# Refining a nanobody against a Meloidogyne TDP-43 N-terminal domain protein

The surface this nanobody covered was a patch of strands and loops with a hydrophobic middle, an acidic edge, an exposed glycine pair and, on the far side, a lysine and a proline. It belonged to a TAR DNA-binding protein 43 N-terminal domain-containing protein from Meloidogyne.

Target: MANDENGLHVVNEDEEIGDQFILVLDPTDNDPVEILLSKDQTLPISSLEHAFPGAHGLKYKNPSTGGKRIVSFDDNKKAFVAPSDGWGGKLFDVIFQPKVPPIVSVSSGEFF

Starting nanobody: EVQLVESGGGLVQAGGSLRLSCVASGIGFSFDHSAWYRQPPGNERDWVATIVRGVLMYADSVKGRFTVSRDNAKNTLYLQMNSLEPEDTATYYCWDYDASIWGQGTLVTVSS

Modelled complex:
Amino acid sequence: MANDENGLHVVNEDEEIGDQFILVLDPTDNDPVEILLSKDQTLPISSLEHAFPGAHGLKYKNPSTGGKRIVSFDDNKKAFVAPSDGWGGKLFDVIFQPKVPPIVSVSSGEFF
Amino acid sequence: EVQLVESGGGLVQAGGSLRLSCVASGIGFSFDHSAWYRQPPGNERDWVATIVRGVLMYADSVKGRFTVSRDNAKNTLYLQMNSLEPEDTATYYCWDYDASIWGQGTLVTVSS
């Protein structure tokens, strides 16, 4: 494909990243699941929820410290945005939405 | 305690090849969730390649030229680097996602 129709002759990153994915560990067996990124280098929450029902967030280990870091979410895009150092080289874990407990109106901090 | 030791670095002309090794010491260690990073002179560490169980991922700058692999019998992680370019000059590190540990690094210098 000539790149001229996309403004610059450089292949638009969105076109190339149609094949770019991240690895998210399946919590049941610790196997990696490949989840494709959108062309704009974001991960829609719908894509994560498709693979992991109840998914609410993403985290990964920071290679510099071994500590965990939460991936930023863009409310306007309804998508996770790339970490400042990019998506590559990270092994992600899912943060699941807590189930609504059977106790109605848990305003007192009931945490069982 | 696990230690990772890289080797195989050196001086090579552009277009050449090198194979890096990362040997793990310690009982019970395996390279299940592992990666290679590199740090060019005066720059931050950049992700190069990841191997997670059977899934391989590569940074765009090395796709088609570098191959990550492992030999469980030797407890060794490999990075085969072909068609080397001056921009590949860096100290190369192996990384284990589970133990969150780095090796000491091995210097690769690619001359034009």

Every structure and effect reported here was computed rather than measured. Numbering runs sequentially along each chain, not by an antibody scheme.

At the start, the binder's CDR2 lay across target Phe21, Leu23 and Pro32 and reached Asp31 and Glu34. CDR1 met target Leu25 and Leu91, while CDR3 and the framework covered Lys61, Pro63 and the loop from Gly88 to Leu91. Each step made substitutions in the baseline, meaning the best binder design so far.

## Step 1: W95P, S100K

A note on W95P with S100K: predicted binding went down sharply. Binder Trp95 had rested against target Pro63, and Ser100 had hydrogen-bonded to target Lys61. The variant had no reliable placement. Proline removed a broad ring and may have distorted the backbone, while lysine put like charges close together, so either could have been responsible.

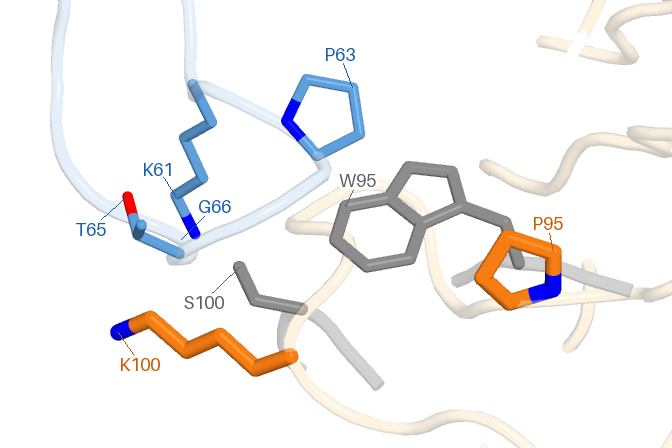
W95P and S100K overlaid on the baseline pose, with old side chains gray, new ones orange, and target Lys61 and Pro63 blue. The close-ups each come from a single predicted structure, whose polar contacts are dashed; the text counts only contacts that most of the models share.

## Step 2: V52Q, L56I

It seemed that V52Q with L56I left predicted affinity far lower. Binder Val52 had sat among target Leu23, Pro32 and Leu91, whereas Leu56 only grazed target Phe21. No convincing complex emerged. A longer, polar glutamine in that greasy spot was the likelier culprit, though it was not tested alone.

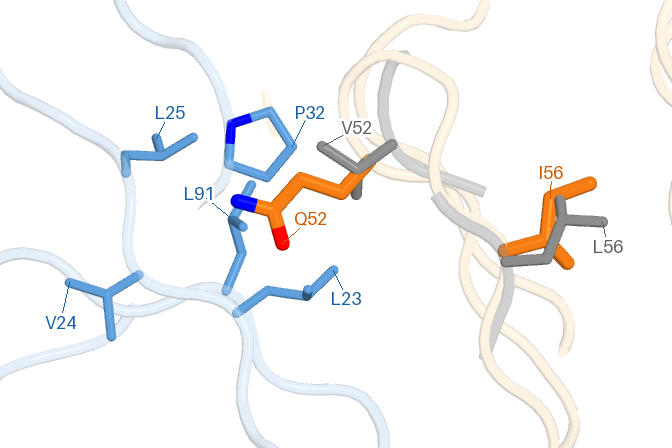
V52Q and L56I overlaid on the baseline pose, with target Leu23, Pro32 and Leu91.

## Step 3: V55L, L56F, D98N, S100K

The V55L, L56F, D98N, S100K variant's modelled grip was much looser than before, and its position was uncertain. Binder Val55 had touched target Leu23, Pro32 and Glu34, while binder Leu56 and Asp98 were peripheral. Extra bulk in CDR2 or a more positive CDR3 beside target Lys61 might have explained the loss.

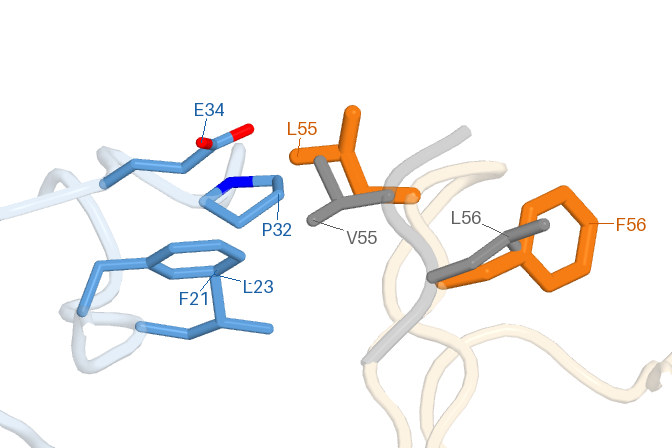
V55L and L56F overlaid on the baseline pose, with target Phe21, Leu23, Pro32 and Glu34.

## Step 4: Y97I, S100D

Carrying Y97I and S100D, the nanobody was predicted to be far weaker than the baseline. Binder Tyr97 had lain along target Gly89, Lys90 and Leu91 and hydrogen-bonded to the Gly89 backbone. Isoleucine kept only the main-chain bond to target Lys61. Binder Asp100 touched that lysine, but formed neither serine's hydrogen bond nor a salt bridge. The pose shifted, and binder Tyr37 also lost its bond to target Gly89.

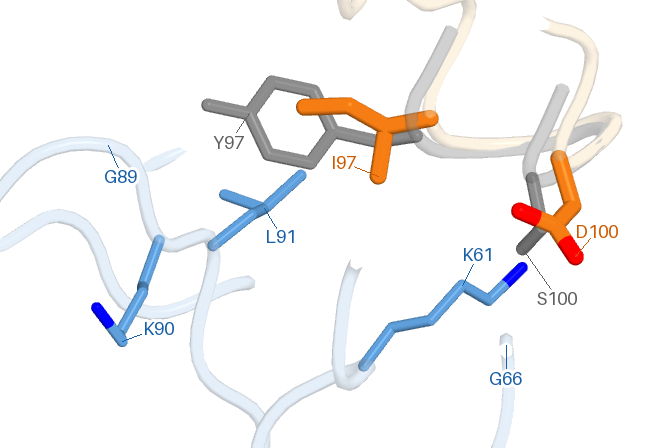
Y97I and S100D with target Lys61, Gly89, Lys90 and Leu91.

## Step 5: R53K, V55I, L56S, S100G

Introducing R53K, V55I, L56S and S100G gave a steep decline in computed binding. Binder Lys53 preserved arginine's salt bridge to target Asp31, but Ile55 reached only target Leu23, Ser56 made no lasting contact, and Gly100 gave up the bond to target Lys61. The nanobody moved, and its Tyr37 and Tyr97 both lost their bonds to target Gly89, so the damage appeared to spread beyond the substituted sites.

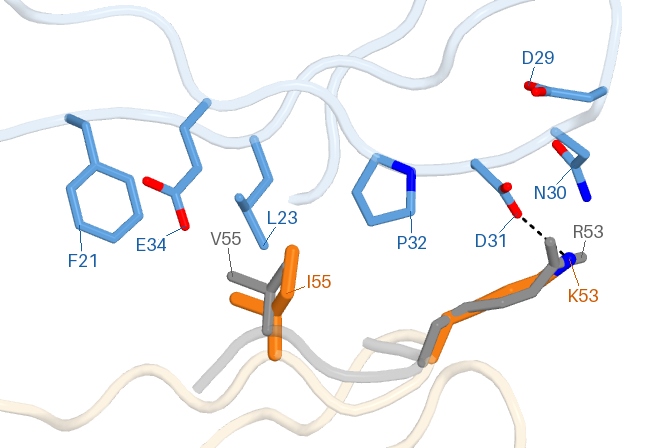
R53K and V55I with target Leu23, Asp31, Pro32 and Glu34.

## Step 6: V55T, Y97W

For the V55T, Y97W variant, the predicted verdict was beneficial, and it became the baseline. Binder Trp97 lay against target Lys90 and Leu91 without either of tyrosine's hydrogen bonds, and Thr55 retained only target Leu23. Binder His33 traded its contact with target Leu25 for a bond to the Asn30 backbone. That bond or the broader indole may have helped, but with so much lost, the contacts did not clearly explain the gain.

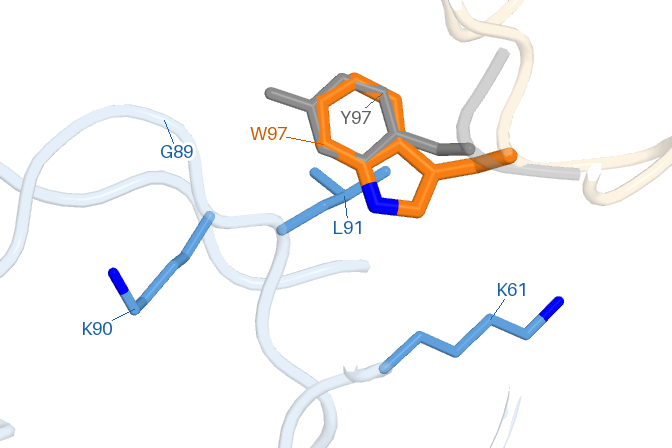
Y97W with target Lys61, Gly89, Lys90 and Leu91.

## Step 7: T50L, V52L, R53K, W97H

A note on T50L, V52L, R53K and W97H: expected binding fell a long way, leaving no dependable pose. Binder Thr50 had skimmed target Leu23 and Gly89, close to where Val52 met the hydrophobic middle. Two leucines may have overfilled that space, while histidine offered target Lys90 and Leu91 less surface than tryptophan had.

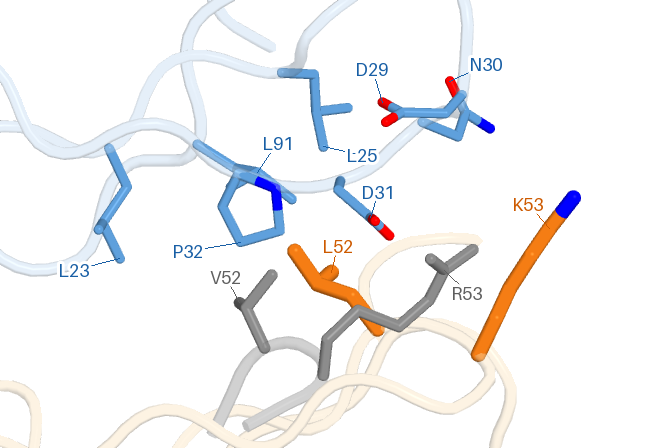
V52L and R53K with target Leu23, Asp31, Pro32 and Leu91.

## Step 8: R53L, S100N

R53L with S100N appeared to leave modelled affinity much lower, and the binder could not be placed with confidence. Its Arg53 had paired with target Asp31 and leaned on Asn30 and Pro32. Leucine could not supply that charge, which seemed the more probable cause, since binder Ser100 only brushed target Lys61 in this baseline.

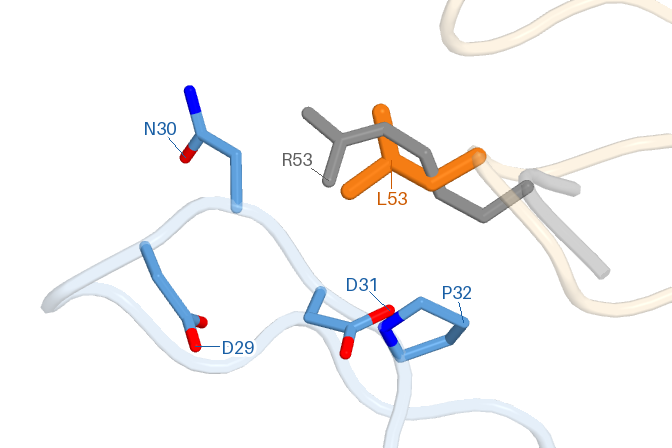
R53L with target Asp29, Asn30, Asp31 and Pro32.

## Step 9: V52A, R53K, W97N, A99K

With V52A, R53K, W97N and A99K, the predicted grip was tighter than before, and all four were carried forward. Binder Ala52 touched only target Pro32. Lys53 kept the salt bridge to target Asp31 and added a bond to the Asp29 backbone. Binder Asn97 let go of target Lys90, stayed on Leu91 and bonded through its main chain to Lys61, while binder Lys99 found no steady partner.

Elsewhere, binder His33 settled against target Leu25 and Asn30, and binder Thr50 replaced Tyr37 in bonding to target Gly89. Smaller side chains perhaps let their neighbors seat better, although no single substitution could be credited.

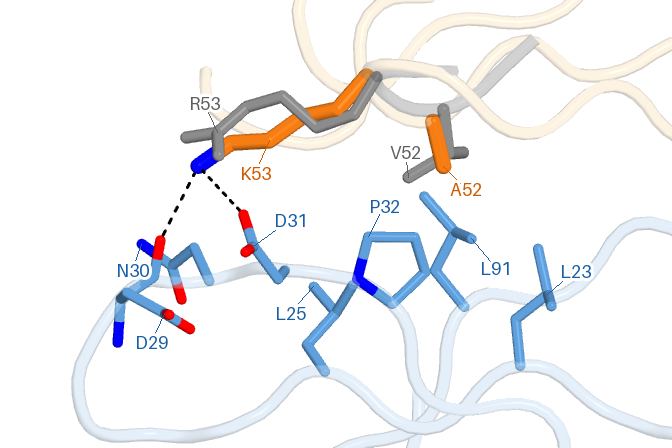
V52A and R53K with target Asp29, Asp31, Pro32 and Leu91.

## Step 10: A52K, K53Y, N97S, D98H

Carrying A52K, K53Y, N97S and D98H, the binder was expected to be much weaker than the baseline. No trustworthy arrangement was found. Tyrosine removed the charge facing target Asp31, and a long lysine replaced the alanine against target Pro32. Binder Asn97 and Asp98 had both held target Lys61 through their backbones, so a change in loop shape could also have hurt.

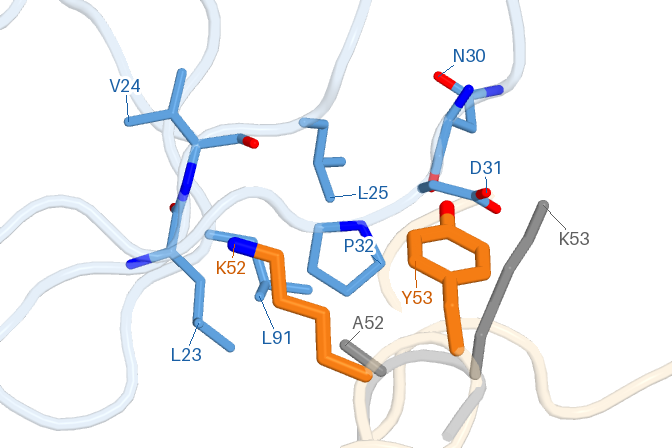
A52K and K53Y overlaid on the baseline pose, with target Leu23, Asp31 and Pro32.

## Step 11: H33Q, A52V, K53R, S100R

Putting in H33Q, A52V, K53R and S100R brought a large drop in predicted binding and an unresolved pose. Binder Val52 and Arg53 had served in earlier baselines, so suspicion fell on the other two. Glutamine may not have matched the way histidine fitted target Leu25, Asn30 and Leu91, and arginine replaced serine's hydrogen bond partner for target Lys61 with a like charge.

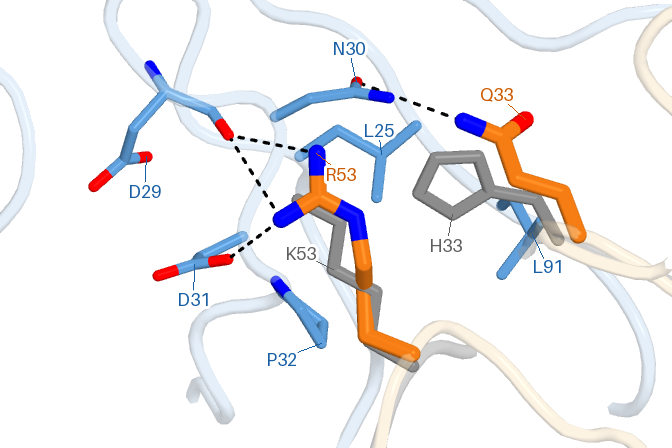
H33Q and K53R with target Leu25, Asn30, Asp31 and Leu91.

## Step 12: A52P, K53R, T55S, S100A

On A52P, K53R, T55S and S100A, the computed verdict was strongly detrimental, with no well-defined complex to inspect. Proline may have strained CDR2 where alanine had met target Pro32. Serine offered target Leu23 one methyl group less, and binder Ala100 lacked the hydroxyl that had bonded to target Lys61. Keeping a positive charge at binder position 53 was not enough.

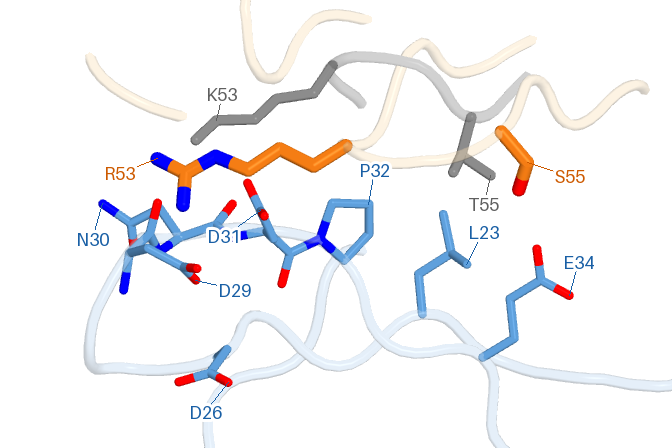
K53R and T55S overlaid on the baseline pose, with target Leu23, Asp31 and Pro32.

## Step 13: T50I, A52S, N97D, S100T

A note on T50I, A52S, N97D and S100T: modelled binding went down. Binder Asp97 gained a salt bridge to target Lys61, and binder Ser52 and Thr100 kept their predecessors' contacts. Ile50, however, left target Leu91 and could only rest against Gly89, whose hydrogen bond passed to binder Tyr37. The pose shifted, and binder His33 gained a bond to target Asn30 but lost Leu25. The new polar contacts apparently did not repay the disturbed packing.

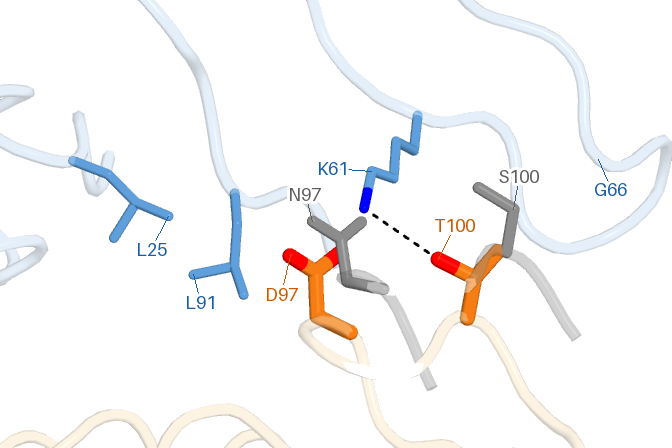
N97D and S100T with target Leu25, Lys61 and Leu91.

## Step 14: G54D, M57K

It seemed that G54D with M57K left predicted affinity about where it was, so the baseline stood. Binder Asp54, like the glycine, made no persistent contact. Lys57 kept methionine's contact with target Leu23, presumably through its aliphatic stem, and both touched Phe21 and bonded to its backbone. Those gains may have been offset as binder Thr50 lost target Leu91 and ceded the Gly89 bond to binder Tyr37.

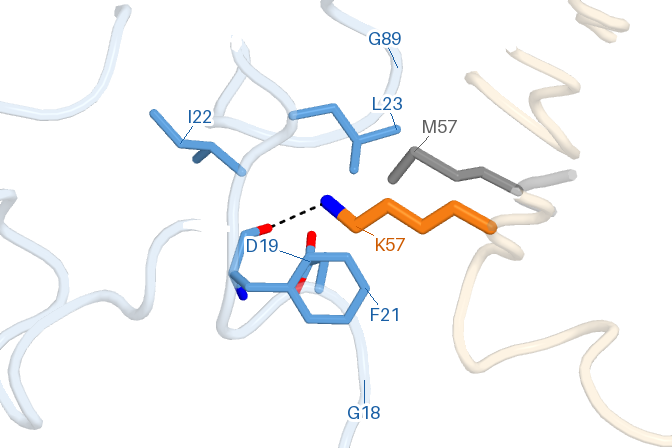
M57K with target Phe21 and Leu23.

## Step 15: A52V, K53R, T55V, N97Y

The A52V, K53R, T55V, N97Y variant's computed grip was looser than before. This was the starting sequence apart from Lys99, and the broader packing of both valines returned, as did the tyrosine's bond to target Gly89. Lost were the bonds from binder positions 33, 50 and 53 to the backbones of target Asn30, Gly89 and Asp29, respectively. That suggested these bonds outweighed the restored contacts, and that A99K alone did not account for the earlier gains.

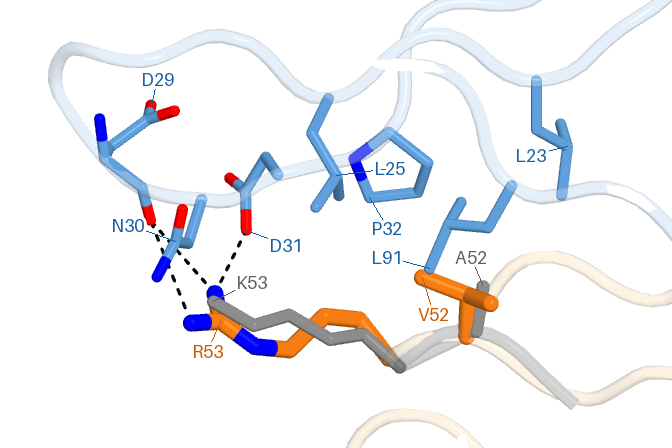
A52V and K53R with target Leu23, Asp29, Asp31 and Pro32.

## Step 16: A52V, K53N, N97P, D98Q

Carrying A52V, K53N, N97P and D98Q, the nanobody was modelled as far weaker than the baseline and found no settled position. Asparagine could not replace lysine's salt bridge to target Asp31. Proline, which restricts the main chain and has no amide hydrogen, may also have upset the backbone bonds from binder positions 97 and 98 to target Lys61.

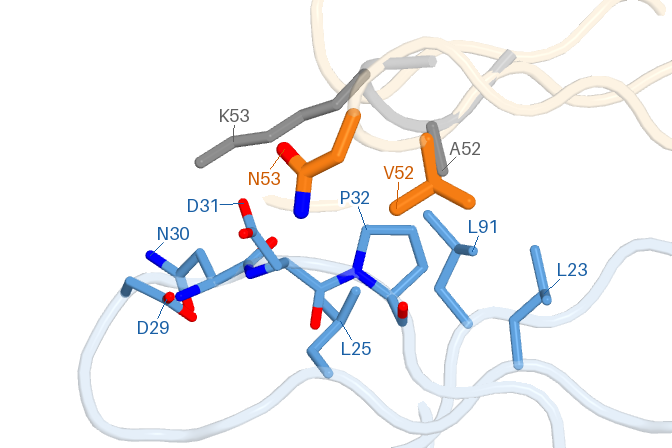
A52V and K53N overlaid on the baseline pose, with target Asp29, Asp31 and Pro32.

## Step 17: T50N, T55D, W95A, S100R

Introducing T50N, T55D, W95A and S100R produced a severe decline in expected binding, with no credible pose. Alanine removed the ring that had covered target Pro63, aspartate put a charge by target Leu23, and arginine risked repelling target Lys61. Binder Thr50's bond to target Gly89 was also at stake, so the blame could not be apportioned.

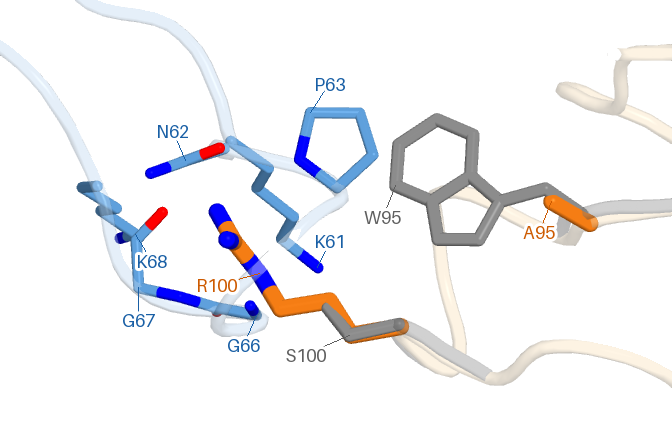
W95A and S100R overlaid on the baseline pose, with target Lys61 and Pro63.

## What the predictions favored

The best design came from step 9. It carried V52A, R53K, V55T, Y97N and A99K relative to the start, and was predicted to bind far better, through a confidently modelled interface.

Final nanobody: EVQLVESGGGLVQAGGSLRLSCVASGIGFSFDHSAWYRQPPGNERDWVATIAKGTLMYADSVKGRFTVSRDNAKNTLYLQMNSLEPEDTATYYCWDNDKSIWGQGTLVTVSS

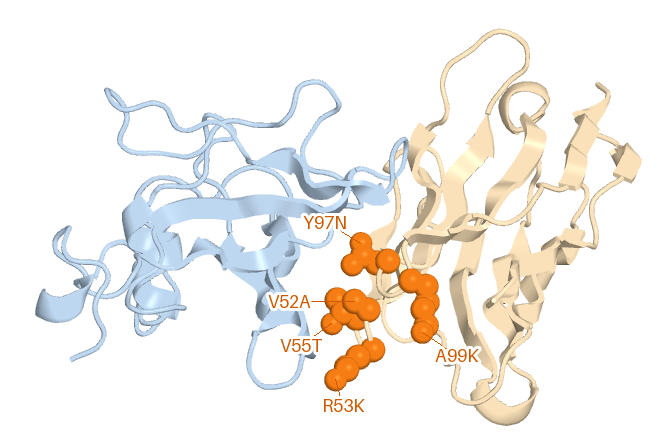
The final complex, with the target pale blue, the binder pale orange and side chains that differ from the start as orange spheres.

Substitutions always came in groups, so preferences at single positions remained inferences. At the acidic edge, the predictions favored a positive residue at binder position 53 for target Asp31, with binder His33 against target Leu25, Asn30 and Leu91. Over the middle they favored compact binder side chains: Thr50 bonding to target Gly89, Ala52 on target Pro32, and Thr55 joining the longer Met57 on target Leu23.

Binder tryptophans covered the flanks, Trp47 on target Gly88 and Gly89, and Trp95 and Trp102 on target Pro63. Target Lys61 was held by the binder's Ser100 and the backbones of its Asn97 and Asp98. Binder position 97 did not need a ring, although it touched target Leu91 in every baseline.

On the binder, the predictions argued against side chains larger than valine at 52, losing the charge at 53, proline at 52, 95 or 97, and replacing Trp95. Every variant that changed Ser100 also fared worse, and none with lysine or arginine there, facing target Lys61, kept a reliable pose.